Q: An arginine, ringed by an antibody's aromatic side chains, marks this site on an ACT domain-containing protein from Bacteroidota. The target, possibly just one domain of that protein, is: MSSEGNRIVSAKWTTHKILSFLTRIRIMGIDKIGMFNEISNLISKELSINMRTINIEVHDGIFEGILDLYVHNTKDLNNLIMNLIKIKGIDSVRRIETIEG

The starting antibody Fv is: VH: DVQLQESGPSLVKPSQTLSLTCSVTGDSRRSRYWSWIRKFPGNRLEYMGYVSSSGKAYYNPSLKSRISITRDTSKNQYYLDLNSVTTEDTATYYCANYPGLYWGQGTLVTVSA VL: DIVLTQSPATLSVTPGNSVSLSCRASQSILVFLHWYQQKSHESPRLLIKYALLRESGIPSRFSGSGSGTDFTLSINSVETEDFGMYFCQQTESLPYTFGGGTKLEIK

Computed backbone of the complex, before any changes:
Amino acid sequence: MSSEGNRIVSAKWTTHKILSFLTRIRIMGIDKIGMFNEISNLISKELSINMRTINIEVHDGIFEGILDLYVHNTKDLNNLIMNLIKIKGIDSVRRIETIEG
Amino acid sequence: DVQLQESGPSLVKPSQTLSLTCSVTGDSRRSRYWSWIRKFPGNRLEYMGYVSSSGKAYYNPSLKSRISITRDTSKNQYYLDLNSVTTEDTATYYCANYPGLYWGQGTLVTVSA
Amino acid sequence: DIVLTQSPATLSVTPGNSVSLSCRASQSILVFLHWYQQKSHESPRLLIKYALLRESGIPSRFSGSGSGTDFTLSINSVETEDFGMYFCQQTESLPYTFGGGTKLEIK
Repeated sequence: MSSEGNRIVSAKWTTHKILSFLTRIRIMGIDKIGMFNEISNLISKELSINMRTINIEVHDGIFEGILDLYVHNTKDLNNLIMNLIKIKGIDSVRRIETIEG
Repeated sequence: DVQLQESGPSLVKPSQTLSLTCSVTGDSRRSRYWSWIRKFPGNRLEYMGYVSSSGKAYYNPSLKSRISITRDTSKNQYYLDLNSVTTEDTATYYCANYPGLYWGQGTLVTVSA
Repeated sequence: DIVLTQSPATLSVTPGNSVSLSCRASQSILVFLHWYQQKSHESPRLLIKYALLRESGIPSRFSGSGSGTDFTLSINSVETEDFGMYFCQQTESLPYTFGGGTKLEIK
């Protein structure tokens, strides 16, 4: 290995390590009382996903949220998407470009 | 229950601008994004772009220099302008909400001399 | 652009039998895959959203499965009103793209 312990340790970390990657999700829907709390509780409490930022806008009763989240793998990301779309009032979930470059 | 109706000319001459209107009725509060999609002869579908109720738009890069999507929120109307059309722009044009949950009936636009 | 490949192009079936339609993406689209039915002279009708979720009002004989690159629409016990075109659509990245369609026709 290229530095004997390093390559083996790096391969072990690559195979078993819990790395997170940044993903940006846009959610759209009809605003309701407690919508922000329901979304934040789902992400943080129920799914234990680390939030980087959350930006919420409401215009004419229409909710738009942009969430920057650290997820560990695509299975957890798919589970998040499925749970978000099931929240009453949310009409669409979309992955969007995160940081340019 | 959102209803979408496309309207505009069914025949456009080459080099002209194709202009279509999407009229939205019902509970438009459920969507902030309105899309235009077209279906060519032979069943190929192309996502053309969207406009938000705030006026922010996205255009498919394949159409970027020719397409404009705008809106008039007071009328609940959304507009497609496609410049410099050719016979290859002959298609059925649909408006839809994002990501395509509710489609209009579609309007066939033929581009010919 | 993400290419969606639907197979088969045409599927002939006797009513009462079950079928599966395939949609394969050129790269992972997670669960951002939606299925539409389009009958002659009608607009597309959403059947399944986010790969798995049946739209309200869609009969339970329709179901979706898959994630990533391989997706399936299943129709159990096909009925005569089910004949028509079926399209998949990805909404993972812009521009959103559609599959070429599968025609479901009576045998």

How do they meet?

A: That arginine is R94, on a strand with V93 and R95. The light chain covers these and a helical patch including I81, M82 and I85, while the heavy chain reaches R26, M28, I30 and I62. H: and L: mark the antibody's heavy and light chains, target residues have no prefix, and numbering is sequential along each chain. All structures and outcomes here come from computer prediction, with nothing measured in an assay.

Q: What would you expect from L:F32K with L:L94M?

A: Expect much weaker binding. L:F32, in CDR-L1, lies against I81, V93, R94 and R95, whereas L:L94 only grazes R94. The variant has no reliable pose. Lysine plausibly suits neither the hydrophobic residues nor the arginines, though the mutations aren't tested separately.

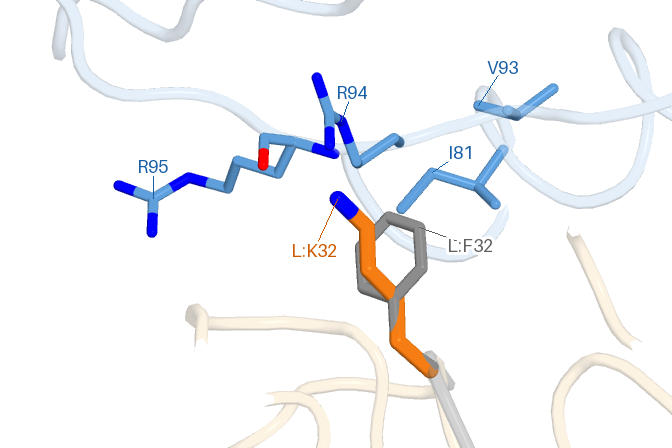
L:F32K overlaid on the earlier pose near I81, V93, R94 and R95, with the old side chain gray, the new orange and target residues blue. Here and below, any dashes link polar atoms that lie close in one sampled model; the description keeps to bonds found in a majority of the models.

Q: What do H:Y50W and L:Y50N do to binding?

A: They weaken predicted binding sharply, leaving the pose uncertain. H:Y50 hardly reaches R94, but L:Y50, in CDR-L2, covers I81, I85 and V93 and hydrogen-bonds to the V93 backbone. Asparagine is probably too short to do both.

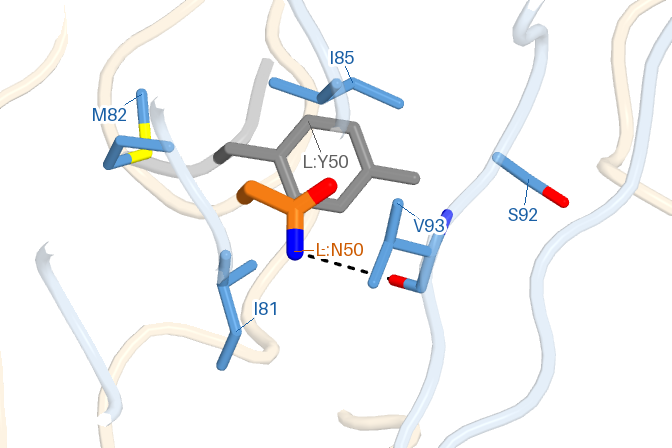
L:Y50N beside I81, I85 and V93.

Q: Is the L:F32W, L:L53G variant predicted to be the better binder?

A: No, predicted far worse, with no dependable pose. Tryptophan may crowd the space phenylalanine fills, while glycine removes the side chain resting on M82 and I85. Either could be responsible.

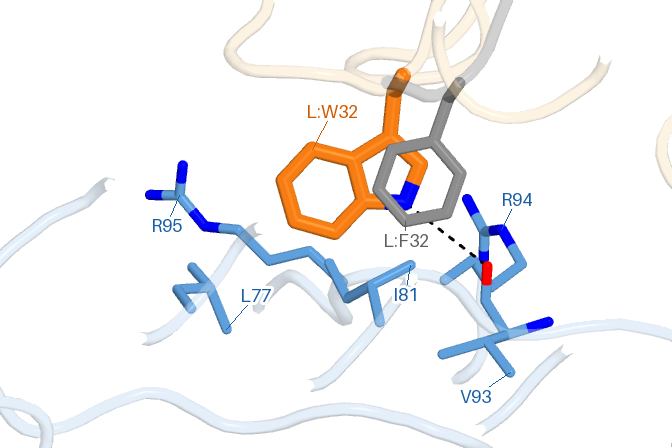
L:F32W among I81, V93, R94 and R95.

Q: Do L:V31N and L:T91S make a better or a worse binder?

A: A better one, by prediction, and it becomes the running best. L:N31 keeps valine's contact with N78, adds a backbone hydrogen bond there, and touches M82 instead of I81. L:S91 gives up a marginal contact with R94. Elsewhere, H:R29 gains a hydrogen bond to the D60 backbone and H:Y98 loses one to R94, so the credit is hard to assign.

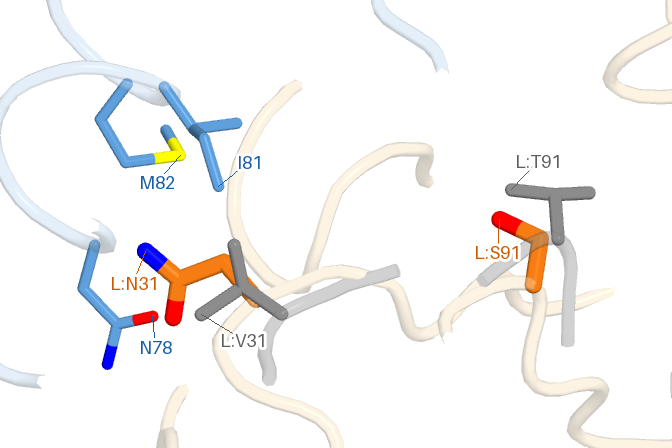
L:V31N and L:T91S, with N78, I81 and M82.

Q: What would you expect from adding L:I29V and L:E92D?

A: Expect considerably weaker binding. Position L:29 makes no lasting target contact either way, and aspartate keeps glutamate's salt bridge to R95. The bond from H:R29 to D60 disappears, but the contacts don't really explain so large a drop.

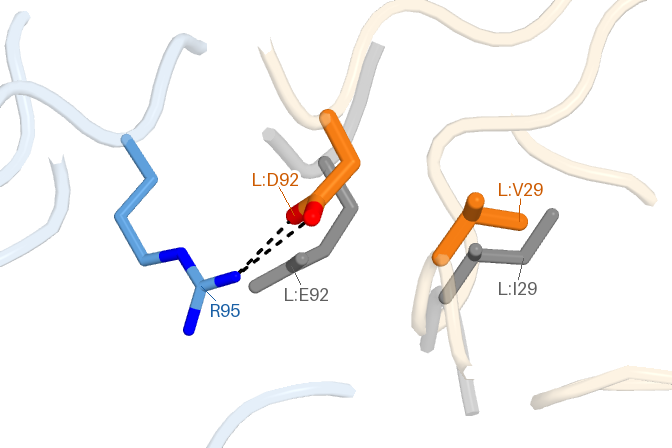
L:E92D and L:I29V, with R95.

Q: What do L:Y50W and L:L52R do?

A: They greatly weaken modelled binding, and no convincing pose emerges. Tryptophan lacks tyrosine's hydroxyl, a likely partner for the V93 backbone, and arginine puts a charge where leucine meets hydrophobic M82.

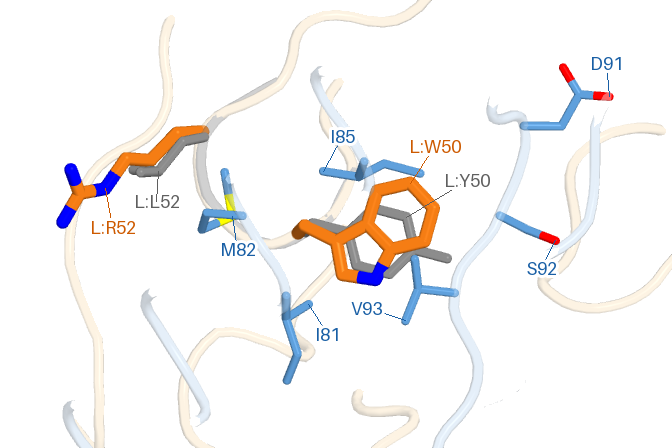
L:Y50W and L:L52R overlaid on the earlier pose near M82, I85 and V93.

Q: Is H:R29G with L:F32E predicted to bind better?

A: No, predicted much worse, without a settled pose. H:R29, in CDR-H1, had engaged D60 and I62. Glutamate at L:32 might seem to suit R94 and R95, but it sacrifices the ring against I81 and V93, which may matter more.

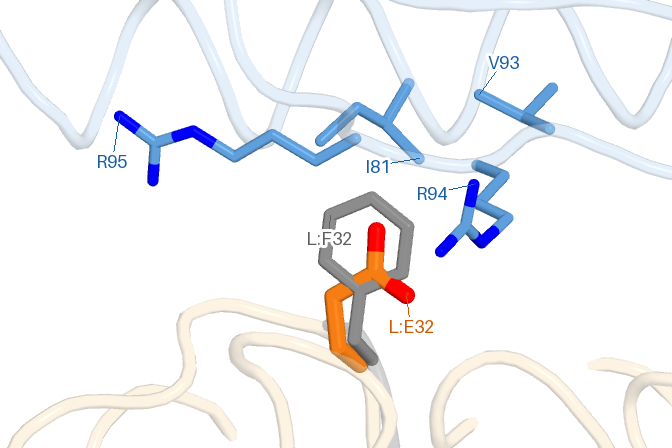
L:F32E overlaid on the earlier pose near I81, V93, R94 and R95.

Q: Do H:Y33S and L:N31I make it better or worse?

A: Neither; predicted binding stays comparable, so the running best stands. Serine loses tyrosine's hydrogen bonds and packing with R26 and R94. Isoleucine drops the backbone bond to N78 but touches N78, I81 and M82. The effects may cancel, or both may be small.

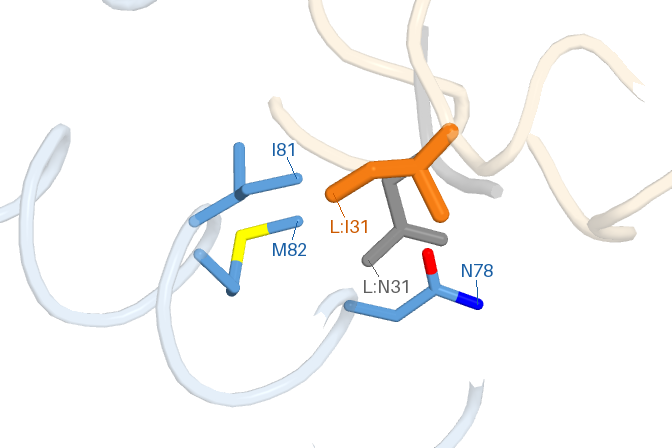
L:N31I against N78, I81 and M82.

Q: What would you expect from H:R30V and H:Y98E?

A: Expect far weaker binding. Valine loses arginine's contact with I30 and its salt bridge to D91. In CDR-H3, glutamate gains a salt bridge to R94 but forfeits tyrosine's packing with S92 and R94 and its bond to the V93 backbone. The new charge pair apparently cannot cover the losses.

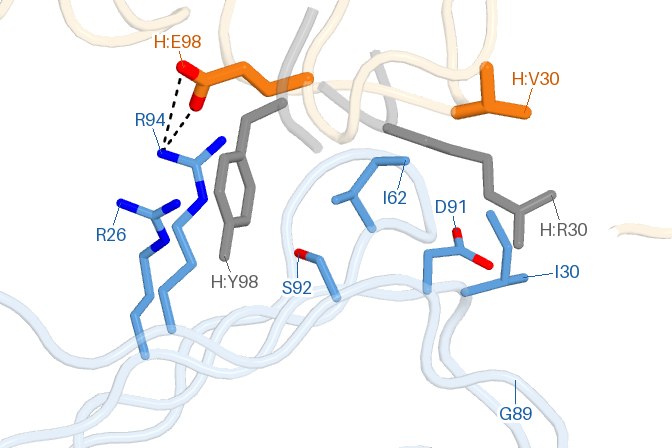
H:Y98E and H:R30V near I30, D91, S92 and R94.

Q: What do H:R30F and L:L53G do?

A: They weaken predicted binding severely, leaving no trustworthy pose. Phenylalanine cannot pair with D91, and glycine strips away leucine's contacts with M82, I85 and K86.

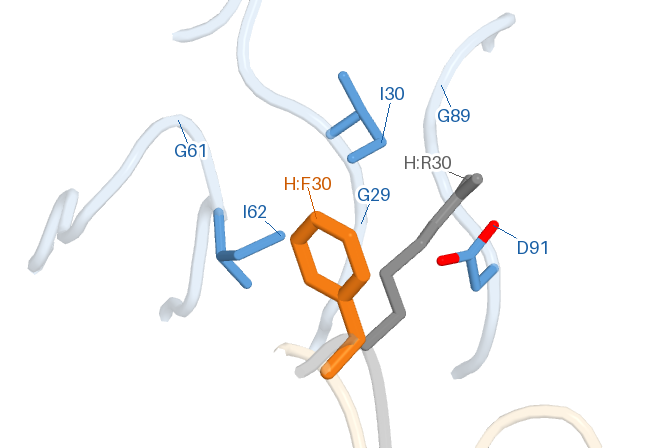
H:R30F overlaid on the earlier pose near I30, I62 and D91.

Q: Is the H:Y98H, L:N31H variant predicted to be better?

A: No, predicted far worse, and its placement is unresolved. Histidine may fall short of the V93 backbone at H:98, or fit awkwardly against N78 and M82 at L:31.

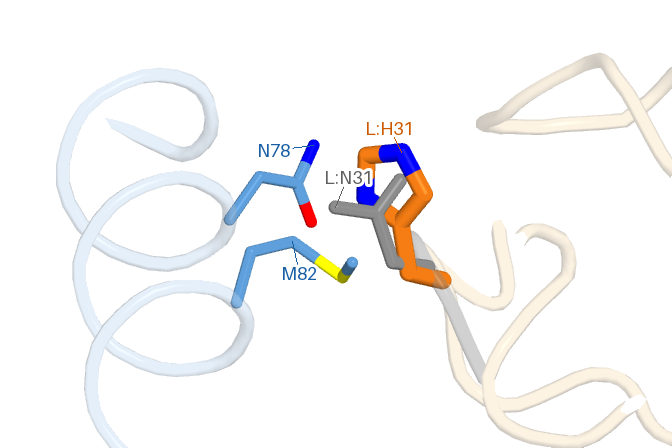
L:N31H beside N78 and M82.

Q: Do H:R30E and L:L52S give a better or a worse binder?

A: A much worse one, computationally, with no firm pose. Glutamate would turn the attraction to D91 into repulsion, and serine offers M82 little surface.

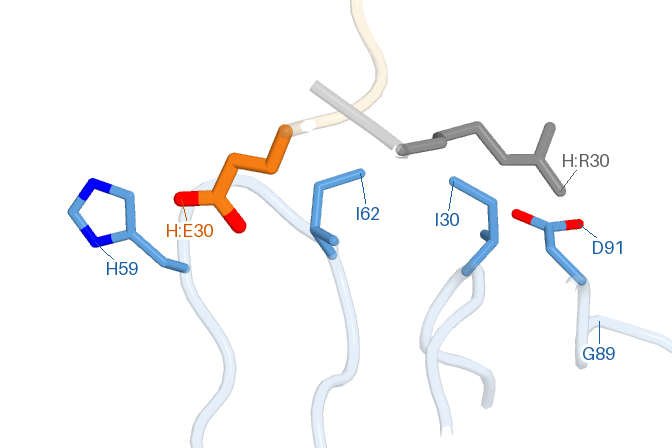
H:R30E overlaid on the earlier pose near I30 and D91.

Q: What would you expect from L:N31V with L:Y96F?

A: Expect stronger binding, probably; this is the new running best. The restored valine meets N78 and I81, giving up the backbone bond. In CDR-L3, phenylalanine rests against R94 where tyrosine hydrogen-bonded to it. H:Y33 and L:Y50 also regain contact with M28 and I81, respectively. Since swaps in both directions at L:31 accompany gains, their partner mutations may matter more.

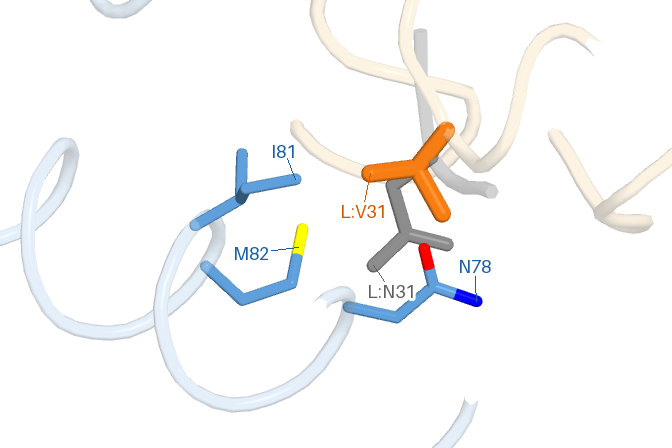
L:N31V beside N78, I81 and M82.

Q: What do H:P99T and L:L52Q do?

A: They strengthen predicted binding, and both carry forward. Threonine brushes D91 as well as S92, and glutamine keeps leucine's contact with M82. L:V31 gains M82 and L:L53 gains I85, so a snugger fit along the helix may contribute.

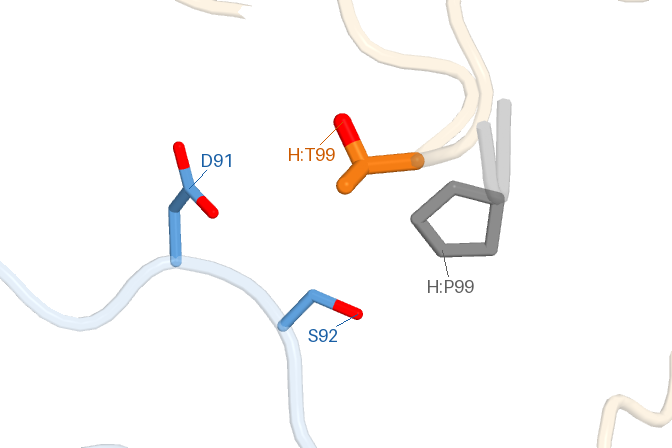
H:P99T near D91 and S92.

Q: Is H:K56S with L:E92D predicted to be better?

A: No, predicted comparable, and neither is kept. Serine loses only a glancing contact with E100, aspartate preserves the R95 salt bridge, and H:T99 settles against D91. The result suggests that L:E92D alone may not explain the fifth round's drop.

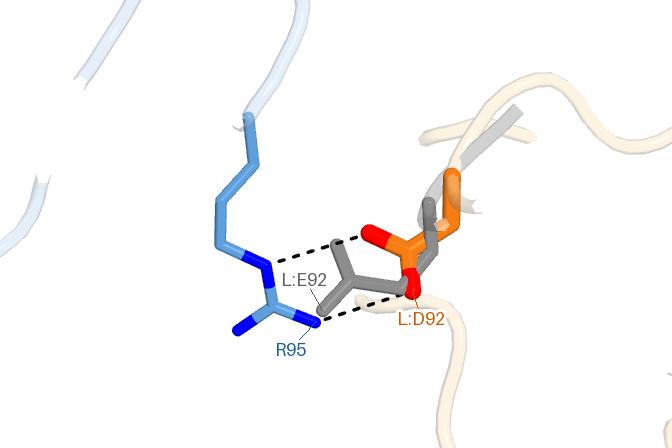
L:E92D beside R95.

Q: Do H:S52D and L:E92D make it better or worse?

A: Better, by prediction, giving a new running best. L:D92 still pairs with R95, and neither residue at H:52 holds a target contact. H:T99 gains D91 and L:F32 gains V93, while H:R32 loses its salt bridge to E64 and H:Y98 leaves R94. Comparison with the previous round points toward H:S52D, perhaps acting indirectly, but the contacts don't show how.

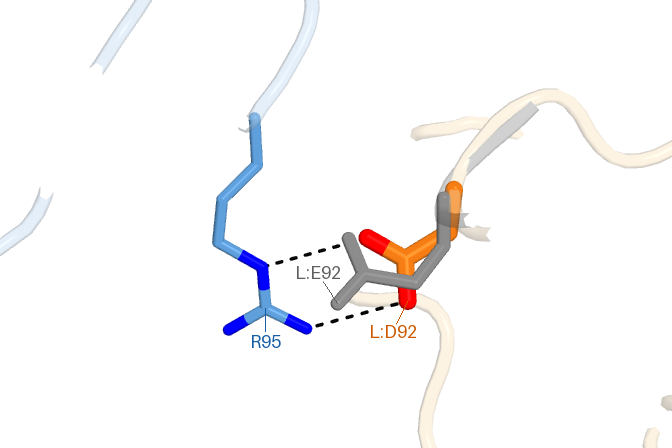
L:E92D with R95.

Q: Which design is best overall?

A: That last one, with a confidently modelled interface and far better predicted binding than the start. It carries H:S52D, H:P99T, L:L52Q, L:T91S, L:E92D and L:Y96F: VH: DVQLQESGPSLVKPSQTLSLTCSVTGDSRRSRYWSWIRKFPGNRLEYMGYVDSSGKAYYNPSLKSRISITRDTSKNQYYLDLNSVTTEDTATYYCANYTGLYWGQGTLVTVSA VL: DIVLTQSPATLSVTPGNSVSLSCRASQSILVFLHWYQQKSHESPRLLIKYAQLRESGIPSRFSGSGSGTDFTLSINSVETEDFGMYFCQQSDSLPFTFGGGTKLEIK

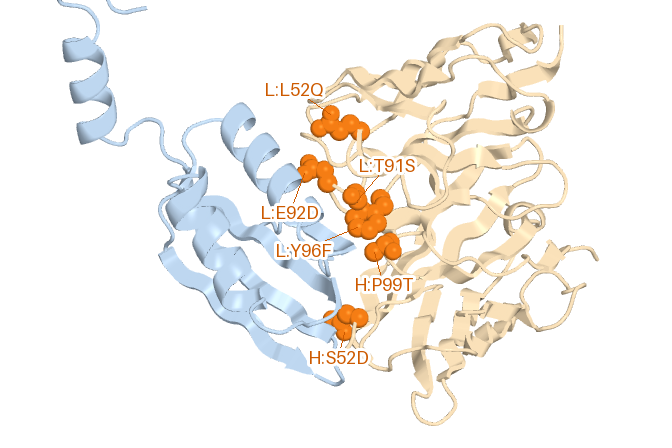
The final complex, target pale blue and binder pale orange, with side chains that differ from the start as orange spheres.

Q: What does this target want from a binder?

A: The predictions favor a hydrophobic and aromatic light-chain surface: L:F32 across I81, V93, R94 and R95, L:Y50 reaching the V93 backbone, L:F96 against R94, and L:L30, L:V31 and L:L53 along the helix. They favor an acid at L:92 facing R95, and leucine or glutamine at L:52 beside M82. On the heavy chain, they favor keeping H:R29, H:R30 and H:Y98, with H:T99 near D91 and H:D52 in CDR-H2.

They disfavor replacing L:F32 or L:Y50, even with tryptophan, cutting L:L53 to glycine, and trading aromatic rings for acids merely because an arginine is close. Every mutation comes paired with another, so these single-position preferences remain inferences.